The surface this antibody Fv covers on its target, a bacterial GIY-YIG domain-containing protein, has three parts: a charged turn between two strands, a neighbouring helix end and loop, and a hydrophobic patch where strands meet another helix. All structures and binding outcomes here are computed predictions, with no experimental measurement behind them.

Target: MLPGAVSGAWVVYMVCCRDGTLYTGATNHLERRLATHNRGRGAAYTRARLPVTLVWSEPAVDRSAALRREAALKRLSRAAKLRLVHQASNDPGSN

Starting Fv: VH: QITLKESGPTLVKPTQTLTLTCTVSGFELTEYHVHWIRQPPGKALEWLGVIQMFGQKYYNAAFMSRLTITKDNSKNQVVLTMNNMDPVDTATYYCARNDVGESGLPYWGQGTLVTVSS VL: DIQMTQSPSSLSASVGDRVTITCKASQDVYKYLAWYQQKPGKAPKLLIYDATNRYTGVPDRFSGSGYGTDFTFTISSLQPEDIATYFCQQSSGYTDTFGQGTKLEIK

Here is the predicted structure of the unmutated complex.
């Protein structure tokens, strides 16, 4: 994707779902992926828990790094995920 | 002990703005969603809106033009503001909290009756 | 908006009877359907979440079933203390919707 794109930059991200759960994903087109979620065309998990809101993201050097980081984040407890989100939101320029 | 308590005026004149405060205890507003629901006397429950743990808001479309929900996480307060009150808005107003990952609202305030009349 | 149609609007039954109340959603709400009991002057009490799960402390006589658009709430053996109005609620979309309620009385 070329017009207005952050082309090819992989990120790992978390969204807050309607039910308060945190969903972790990885993508190289974050804004498009969020729109896909909120149109009900994303993962099965988020499709029934709309709307979703981006609450955290982190760049990854490539797809493999993003996927490994995504897997690691999925293993975190909710408390640990919340600490990551709150640390980012308490700093200037975070989410 | 998880508690929610609604406070504010019980009598409002038509056209005035209603402001209700939900004061919470036993949980952090940064970790749960808080909903507002009302019930006109003898009638069904009516969902008004929600403020989510990270501040995102969603409103019932029928009230969207005159409804605002805000919160102050440090004061443990969620505030409902509804402009241009009318006698049909007479109802008991509740705040309620979700459980993460589950449907339904397990924690409710006791409610406060707001009467709109001259 | 997702419409929730609850039936019947009122019901009279005897102690020990099996009571059934239904809710129909105007579109798929998956499992995200809750049932509440409300007694006069009190806030609603959550009985069933995720269509089929009893909330903590809810007696076994209360159960829920269904998925998608058609949901059923059952009291297997009505007790005197079950006199109340019962509501369903969907929470699958951007907004929540309650059913109109079912007023349950003892004969």
């Amino acid at each position: 994707m070329l017009p207005g794109a952050v082309s090819g930059a992989w990120v790992v991200y978390m969204v807050c779902c309607r039910d308060g759960t945190l969903y972790t994903g990885a993508t190289n087109h974050l804004e498009r992926r969020l729109a896909t979620h909120n149109r009900g065309r994303g993962a099965a998990y988020t499709r029934a828990r709309l709307p979703v809101t981006l609450v955290w993201s982190e760049p990854a050097v490539d797809r493999s790094a993003a996927l490994r980081r995504e897997a690691a984040l999925k293993r975190l407890s909710r408390a640990a995920k919340l600490r990551l989100v709150h640390q980012a939101s308490n700093d200037p320029g975070s989410n | 002990q998880i508690t929610l308590k609604e406070s504010g005026p019980t009598l409002v004149k038509p056209t005035q703005t209603l402001t209700l405060t939900c004061t919470v205890s036993g949980f952090e507003l940064t970790e749960y969603h808080v909903h507002w629901i009302r019930q006109p006397p003898g009638k069904a429950l009516e969902w008004l809106g929600v403020i989510q743990m990270f501040g995102q808001k969603y409103y019932n479309a029928a009230f969207m033009s005159r409804l605002t929900i805000t919160k102050d996480n440090s004061k443990n307060q969620v505030v409902l503001t509804m402009n241009n009150m009318d006698p049909v808005d007479t109802a008991t107003y509740y705040c309620a909290r979700n459980d993460v990952g589950e449907s339904g609202l397990p924690y409710w305030g006791q409610g406060t009756l707001v009467t709109v009349s001259s | 908006d997702i419409q929730m149609t609850q039936s019947p609007s009122s019901l009279s039954a005897s102690v020990g009877d099996r009571v059934t109340i239904t809710c129909k959603a105007s579109q798929d709400v998956y499992k995200y359907l809750a049932w509440y009991q409300q007694k006069p002057g009190k806030a609603p009490k959550l009985l069933i979440y995720d269509a089929t799960n009893r909330y903590t402390g809810v007696p076994d006589r209360f159960s829920g079933s269904g998925y998608g658009t058609d949901f059923t709430f059952t009291i297997s053996s009505l007790q005197p203390e079950d006199i109340a109005t019962y509501f369903c609620q969907q929470s699958s979309g951007y907004t929540d919707t309650f059913g109109q309620g079912t007023k349950l009385e003892i004969k």

Numbering is sequential along each chain. Binder residues are marked VH or VL, and unmarked residues are the target's. Each trial modifies the baseline, meaning the best design so far.

## Trial 1: VH F54M, VL Y94Q

VH Phe54 covers the hydrophobic patch at Cys16, Val55, Leu82, Val85 and His86, while VL Tyr94 touches Pro51 and hydrogen-bonds to the Asn38 backbone. With both replaced, predicted affinity falls. Methionine keeps only the two valines and glutamine only Pro51, so either lost ring could be responsible.

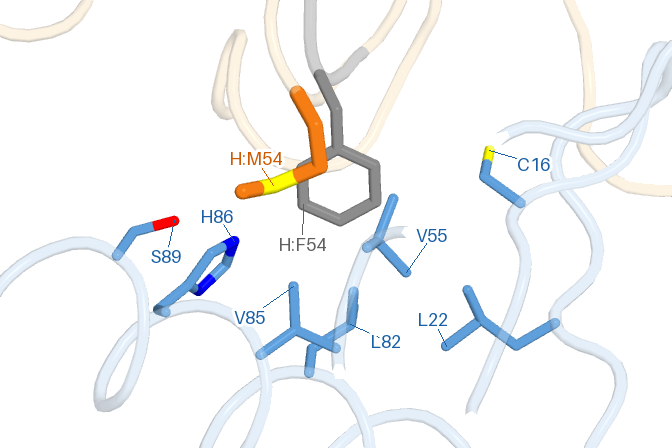
VH F54M near Cys16, Val55 and Val85, with the old side chain gray, the new one orange and target residues blue. In every panel, a dashed line is a polar contact in that particular model; the text follows the consensus of the predictions, so the two can differ.

## Trial 2: VH Q52W

VH Gln52 only grazes Cys17, Arg18 and Thr53. Tryptophan leaves predicted affinity about the same and is not kept. Its ring lies against Cys16, Cys17, Arg18 and Pro51, but the extra contact brings no clear benefit here.

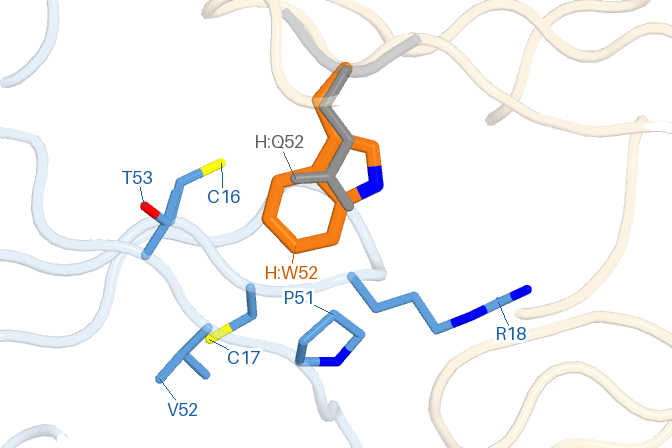
VH Q52W beside Cys16, Cys17, Arg18 and Pro51.

## Trial 3: VH F54R, VL S91I

Arginine replaces the ring on the hydrophobic patch, and isoleucine a serine that brushes Arg18. The result is a far poorer predicted binder. The Fv cannot be placed reliably, so its contacts are unknown. Burying a charge is plausibly costly, though the isoleucine may also crowd its loop.

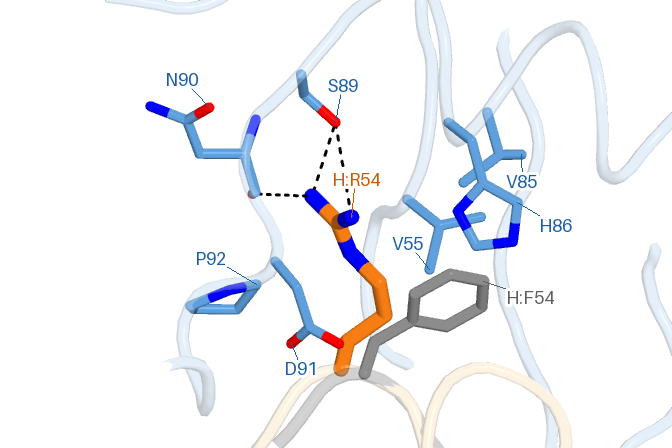
VH F54R with Val55, Val85 and His86.

## Trial 4: VH Y58F

VH Tyr58 rests on Pro51. Without its hydroxyl, predicted affinity is essentially unchanged, and the baseline stays. Phenylalanine still meets Pro51, suggesting that the ring suffices for this contact.

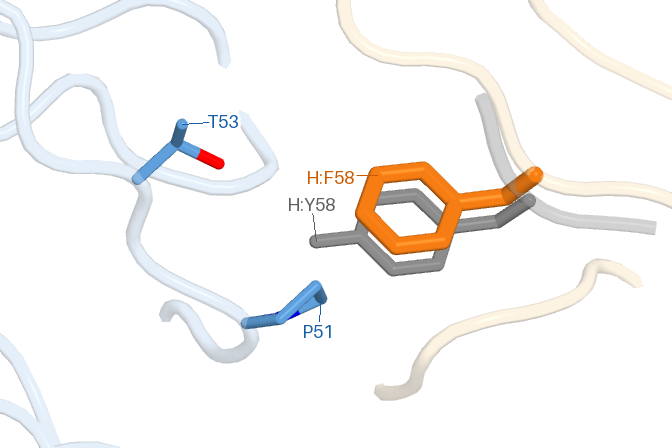
VH Y58F beside Pro51 and Thr53.

## Trial 5: VL G93Y

VL Gly93, in CDR-L3, hydrogen-bonds to Arg18 through its backbone. With tyrosine, predicted affinity rises, and this becomes the baseline. The ring settles against Leu50, and new hydrogen bonds join VH His33 to the Cys17 backbone, VL Tyr32 to Asp19, and the VL Ser91 backbone to Arg18. Covering the leucine probably adds hydrophobic contact that glycine cannot supply, and may help seat the neighbouring loops.

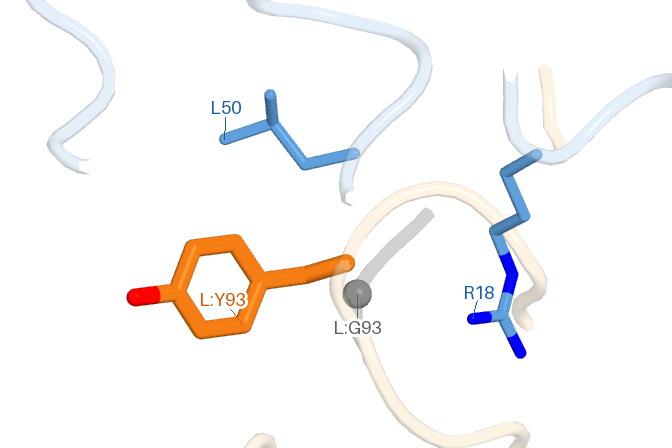
VL G93Y beside Arg18 and Leu50.

## Trial 6: VH F54L, VL S92G

VH Phe54 contacts Cys16, Val55, Leu82 and Val85, and VL Ser92 hydrogen-bonds to the backbones of Ala48 and Leu50. Predicted affinity decreases sharply with this pair, leaving no dependable model of the complex. Leucine may underfill the patch and glycine may loosen CDR-L3, but their effects cannot be separated.

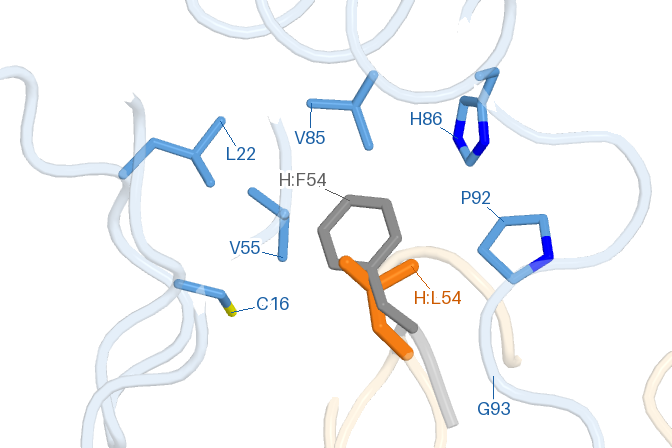
VH F54L with Cys16, Val55 and Val85.

## Trial 7: VH V100G

VH Val100, in CDR-H3, sits against Gly20, Thr21 and Arg78. Removing its side chain gives a much poorer predicted binder, with no trustworthy docked position. The valine probably both fills space beside the turn and restrains its own loop.

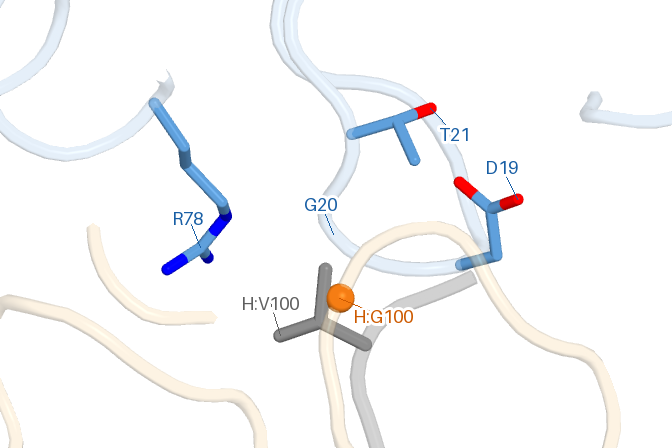
VH V100G with Gly20, Thr21 and Arg78.

## Trial 8: VL Y94N

VL Tyr94 now lies across Leu50 and Pro51, bonds to the Asn38 backbone, and uses its own backbone to bond with Arg18 and Leu50. Predicted affinity falls with asparagine. Only the Pro51 contact survives at this position, likely because the short amide cannot both cover the loop and reach Asn38.

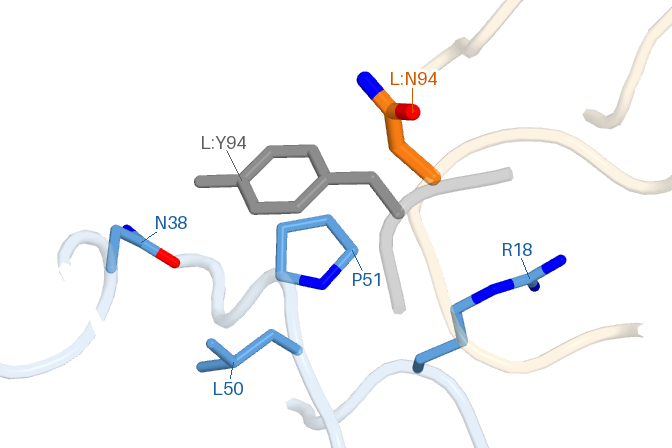
VL Y94N among Arg18, Asn38, Leu50 and Pro51.

## Trial 9: VH E102Y, VL Y30W

VH Glu102 is just within reach of Asp19, and VL Tyr30 leans on Ala48. The double substitution is a poorer predicted binder. Both new residues keep those contacts, but hydrogen bonds from VL Tyr32 to Asp19 and VL Tyr94 to Leu50 disappear. Added bulk at either site might shift the Fv.

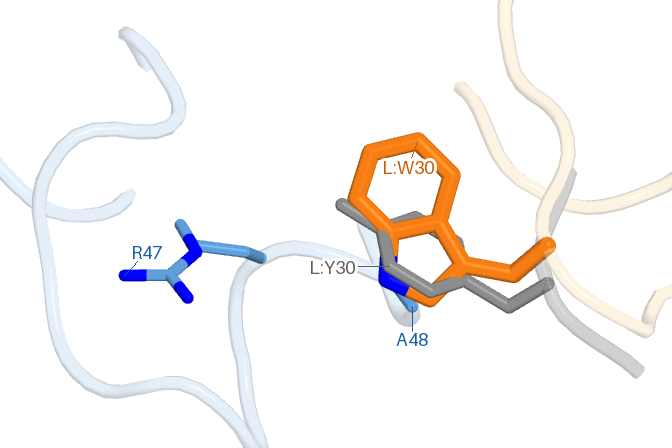
VL Y30W beside Arg47 and Ala48.

## Trial 10: VH Q52W, VH Y58F

In this baseline, VH Gln52 skims Cys16, Cys17, Arg18 and Thr53, while VH Tyr58 touches Pro51 and hydrogen-bonds to Thr53. Predicted affinity increases, and both substitutions are carried forward.

Tryptophan presses against those four residues plus Pro51, phenylalanine retains Pro51, and VH Gln56 takes over hydrogen bonding to Thr53. The VL Thr95 backbone also gains a bond to Arg18. Each substitution is neutral alone on the starting design, so dropping the hydroxyl may make room for tryptophan, although VL Tyr93 is now present and could also matter.

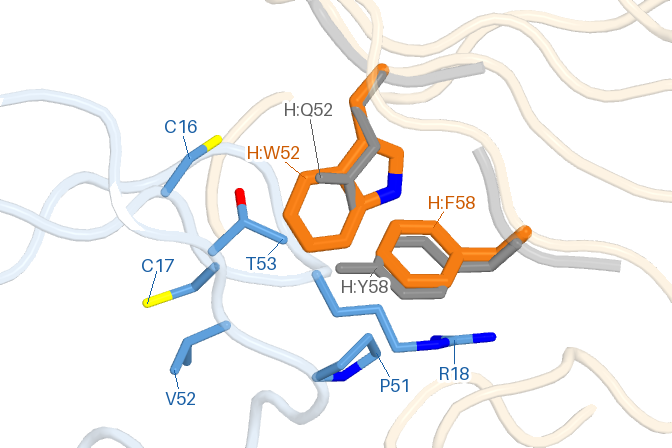
VH Q52W and VH Y58F around Cys16, Arg18, Pro51 and Thr53.

## Trial 11: VH E102R

VH Glu102 has only marginal contact with Asp19. Reversing its charge makes a better predicted binder and a new baseline. Arginine hardly touches Asp19 either, so direct contacts do not explain the gain. Longer-range attraction to the aspartate, which tyrosine could not offer, is plausible. An unfavourable approach of VL Lys31 to Arg49 also disappears, as does the VL Tyr32 bond to Asp19.

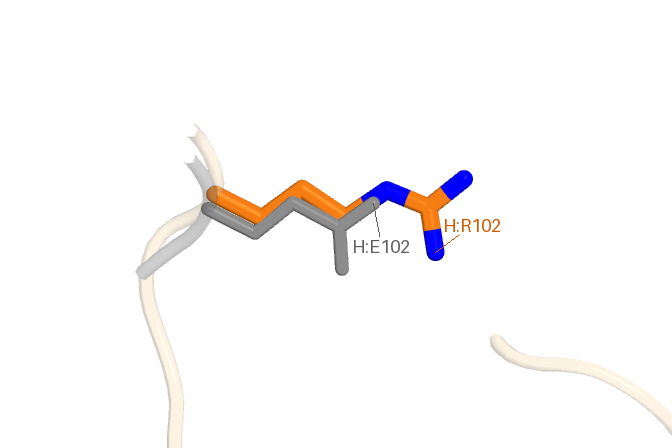
VH E102R, with no target residue close enough to be drawn.

## Trial 12: VH N98E

VH Asn98 lightly touches Asp19 and Gly20. With glutamate, predicted affinity decreases. A salt bridge to Arg18 forms, but VL Tyr32 loses Arg49 and VL Ser92 loses its bond to Ala48. Since VL Asp96 already pairs with Arg18, a second acid may add too little to offset those losses.

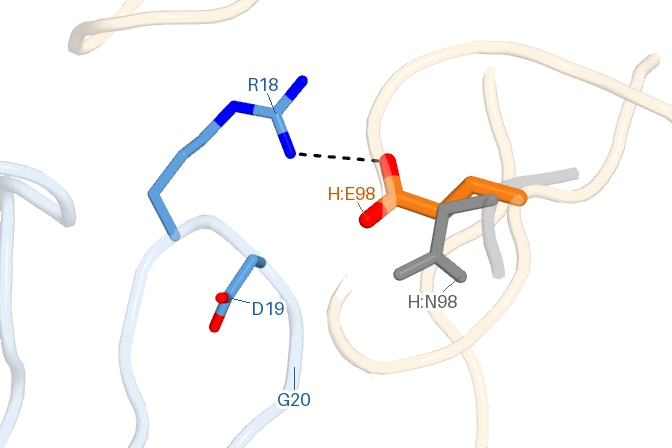
VH N98E beside Arg18, Asp19 and Gly20.

## Trial 13: VH N98E, VL Y94K

The same glutamate comes with lysine in place of VL Tyr94, which engages Arg18, Asn38, Leu50 and Pro51. Predicted affinity holds roughly steady, and neither substitution is kept. Glutamate again bridges to Arg18, while lysine retains only Pro51. VL Tyr93 picks up Arg18 and Pro51, and VL Tyr32 bonds to the Ala48 backbone, which may compensate for the missing ring.

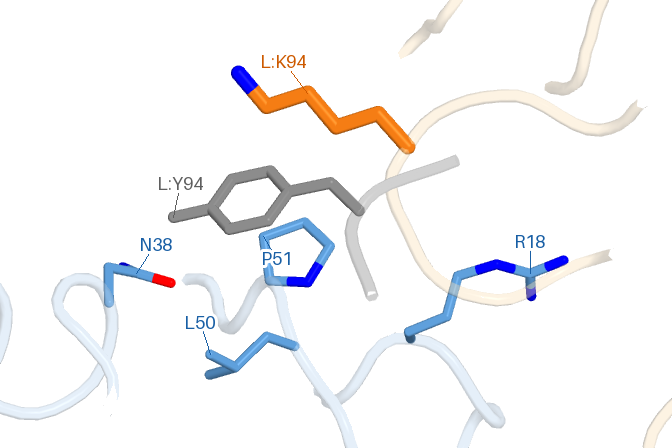
VL Y94K with Arg18, Asn38, Leu50 and Pro51.

## Trial 14: VH M53E, VL S92W

VH Met53 nestles against Cys16 and Gly20, and VL Ser92 bonds to the Ala48 and Leu50 backbones. Here predicted affinity falls steeply. Glutamate pairs with Arg78 and tryptophan meets Arg47 and Ala48, but the serine's hydrogen bonds are gone, VL Tyr30 loses Ala48, and VL Tyr32 loses Arg49. Crowding by tryptophan, lost methionine packing, or both could be the cause.

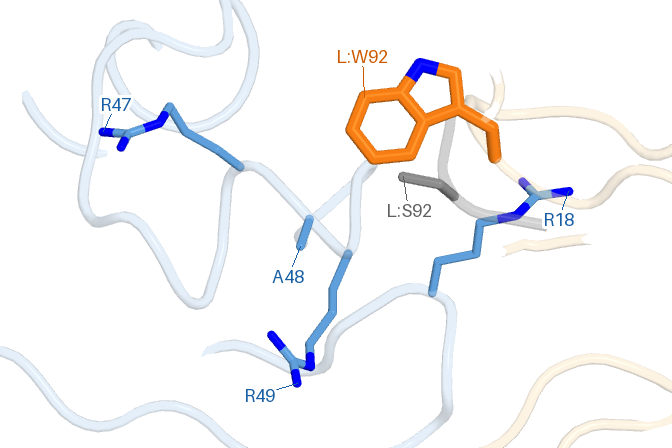
VL S92W beside Arg47, Ala48 and Arg49.

## Trial 15: VL Y94K

Lysine alone now replaces the tyrosine spanning Asn38, Leu50 and Pro51. This is a poorer predicted binder. Lysine keeps Pro51 and the backbone bond to Arg18 but loses Asn38 and Leu50, and VL Ser92 loses both hydrogen bonds. The ring probably helps position CDR-L3. VL Y94K and VH N98E each hurt alone yet are neutral together, so their effects do not simply add.

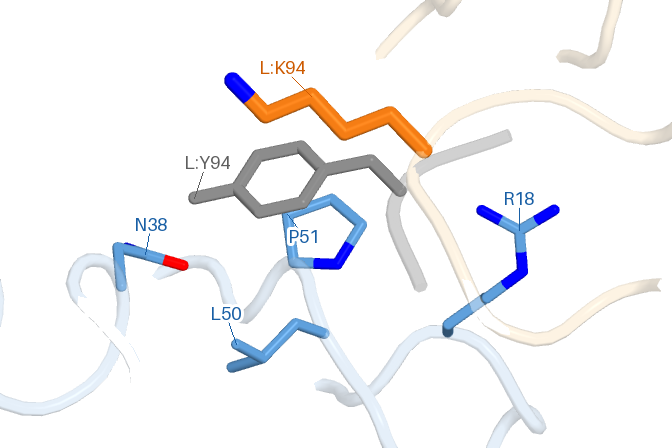
VL Y94K near Arg18, Asn38, Leu50 and Pro51.

## Trial 16: VH E28S

VH Glu28, in CDR-H1, makes no consistent contact with the target. Predicted affinity barely moves, so the baseline stands. Serine finds no steady partner either, as expected outside the interface.

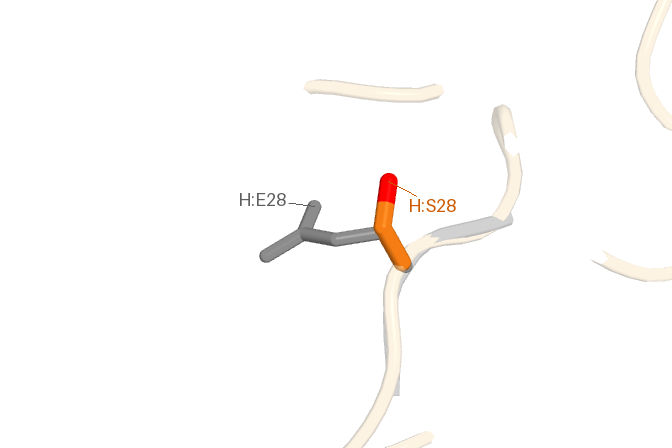
VH E28S, with no target residue near enough to show.

## Trial 17: VH F54M

VH Phe54 now touches Cys16, Val55, Leu82, Val85 and Pro92. With methionine as the only change, predicted affinity decreases. Contact again shrinks to the two valines, and VH Met53 trades Gly20 for Leu22. Hydrophobicity alone seems insufficient, and the patch probably prefers a broad, rigid ring.

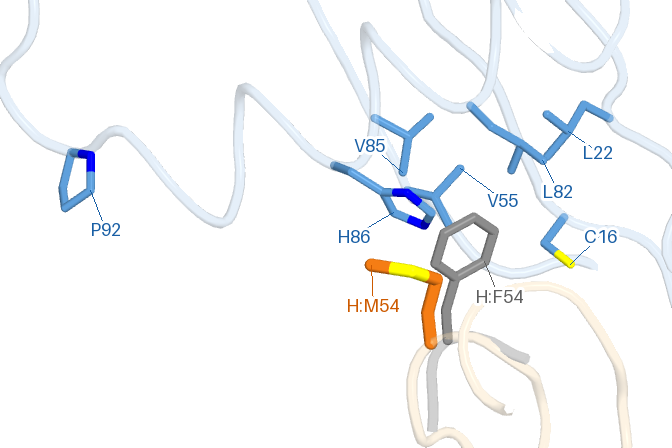
VH F54M among Cys16, Val55, Leu82, Val85 and Pro92.

## The resulting design

The best design comes from trial 11 and carries VH Q52W, VH Y58F, VH E102R and VL G93Y. It is a far better predicted binder than the start, although confidence in its modelled interface is only moderate.

Final Fv: VH: QITLKESGPTLVKPTQTLTLTCTVSGFELTEYHVHWIRQPPGKALEWLGVIWMFGQKFYNAAFMSRLTITKDNSKNQVVLTMNNMDPVDTATYYCARNDVGRSGLPYWGQGTLVTVSS VL: DIQMTQSPSSLSASVGDRVTITCKASQDVYKYLAWYQQKPGKAPKLLIYDATNRYTGVPDRFSGSGYGTDFTFTISSLQPEDIATYFCQQSSYYTDTFGQGTKLEIK

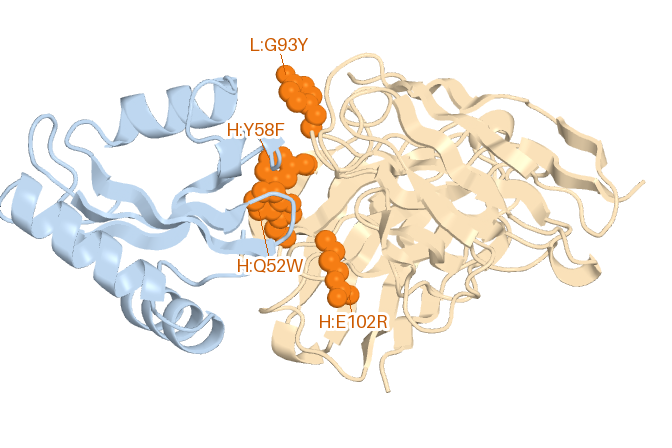
The final complex, with the target pale blue, the binder pale orange and side chains that differ from the start as orange spheres.

On VH, the predictions favor phenylalanine at 54 over the hydrophobic patch and valine at 100 against Gly20 and Thr21. They also favor tryptophan at VH 52 together with phenylalanine at VH 58 around Pro51, and arginine over glutamate at VH 102. On VL, they favor tyrosines at 93 and 94 over Leu50 and Pro51, and probably a small, hydrogen-bonding serine at 92. Arg18 is held by VL Asp96 and the CDR-L3 backbone.

The clearest things to avoid are stripping the side chain from VH Val100 and replacing the rings at VH 54 or VL 94 with flexible or small polar groups. Added bulk at VL 30, 91 or 92 is suspect, though tested only in pairs. New salt bridges bring no predicted gain here when they come with lost packing and hydrogen bonds along Ala48 to Pro51.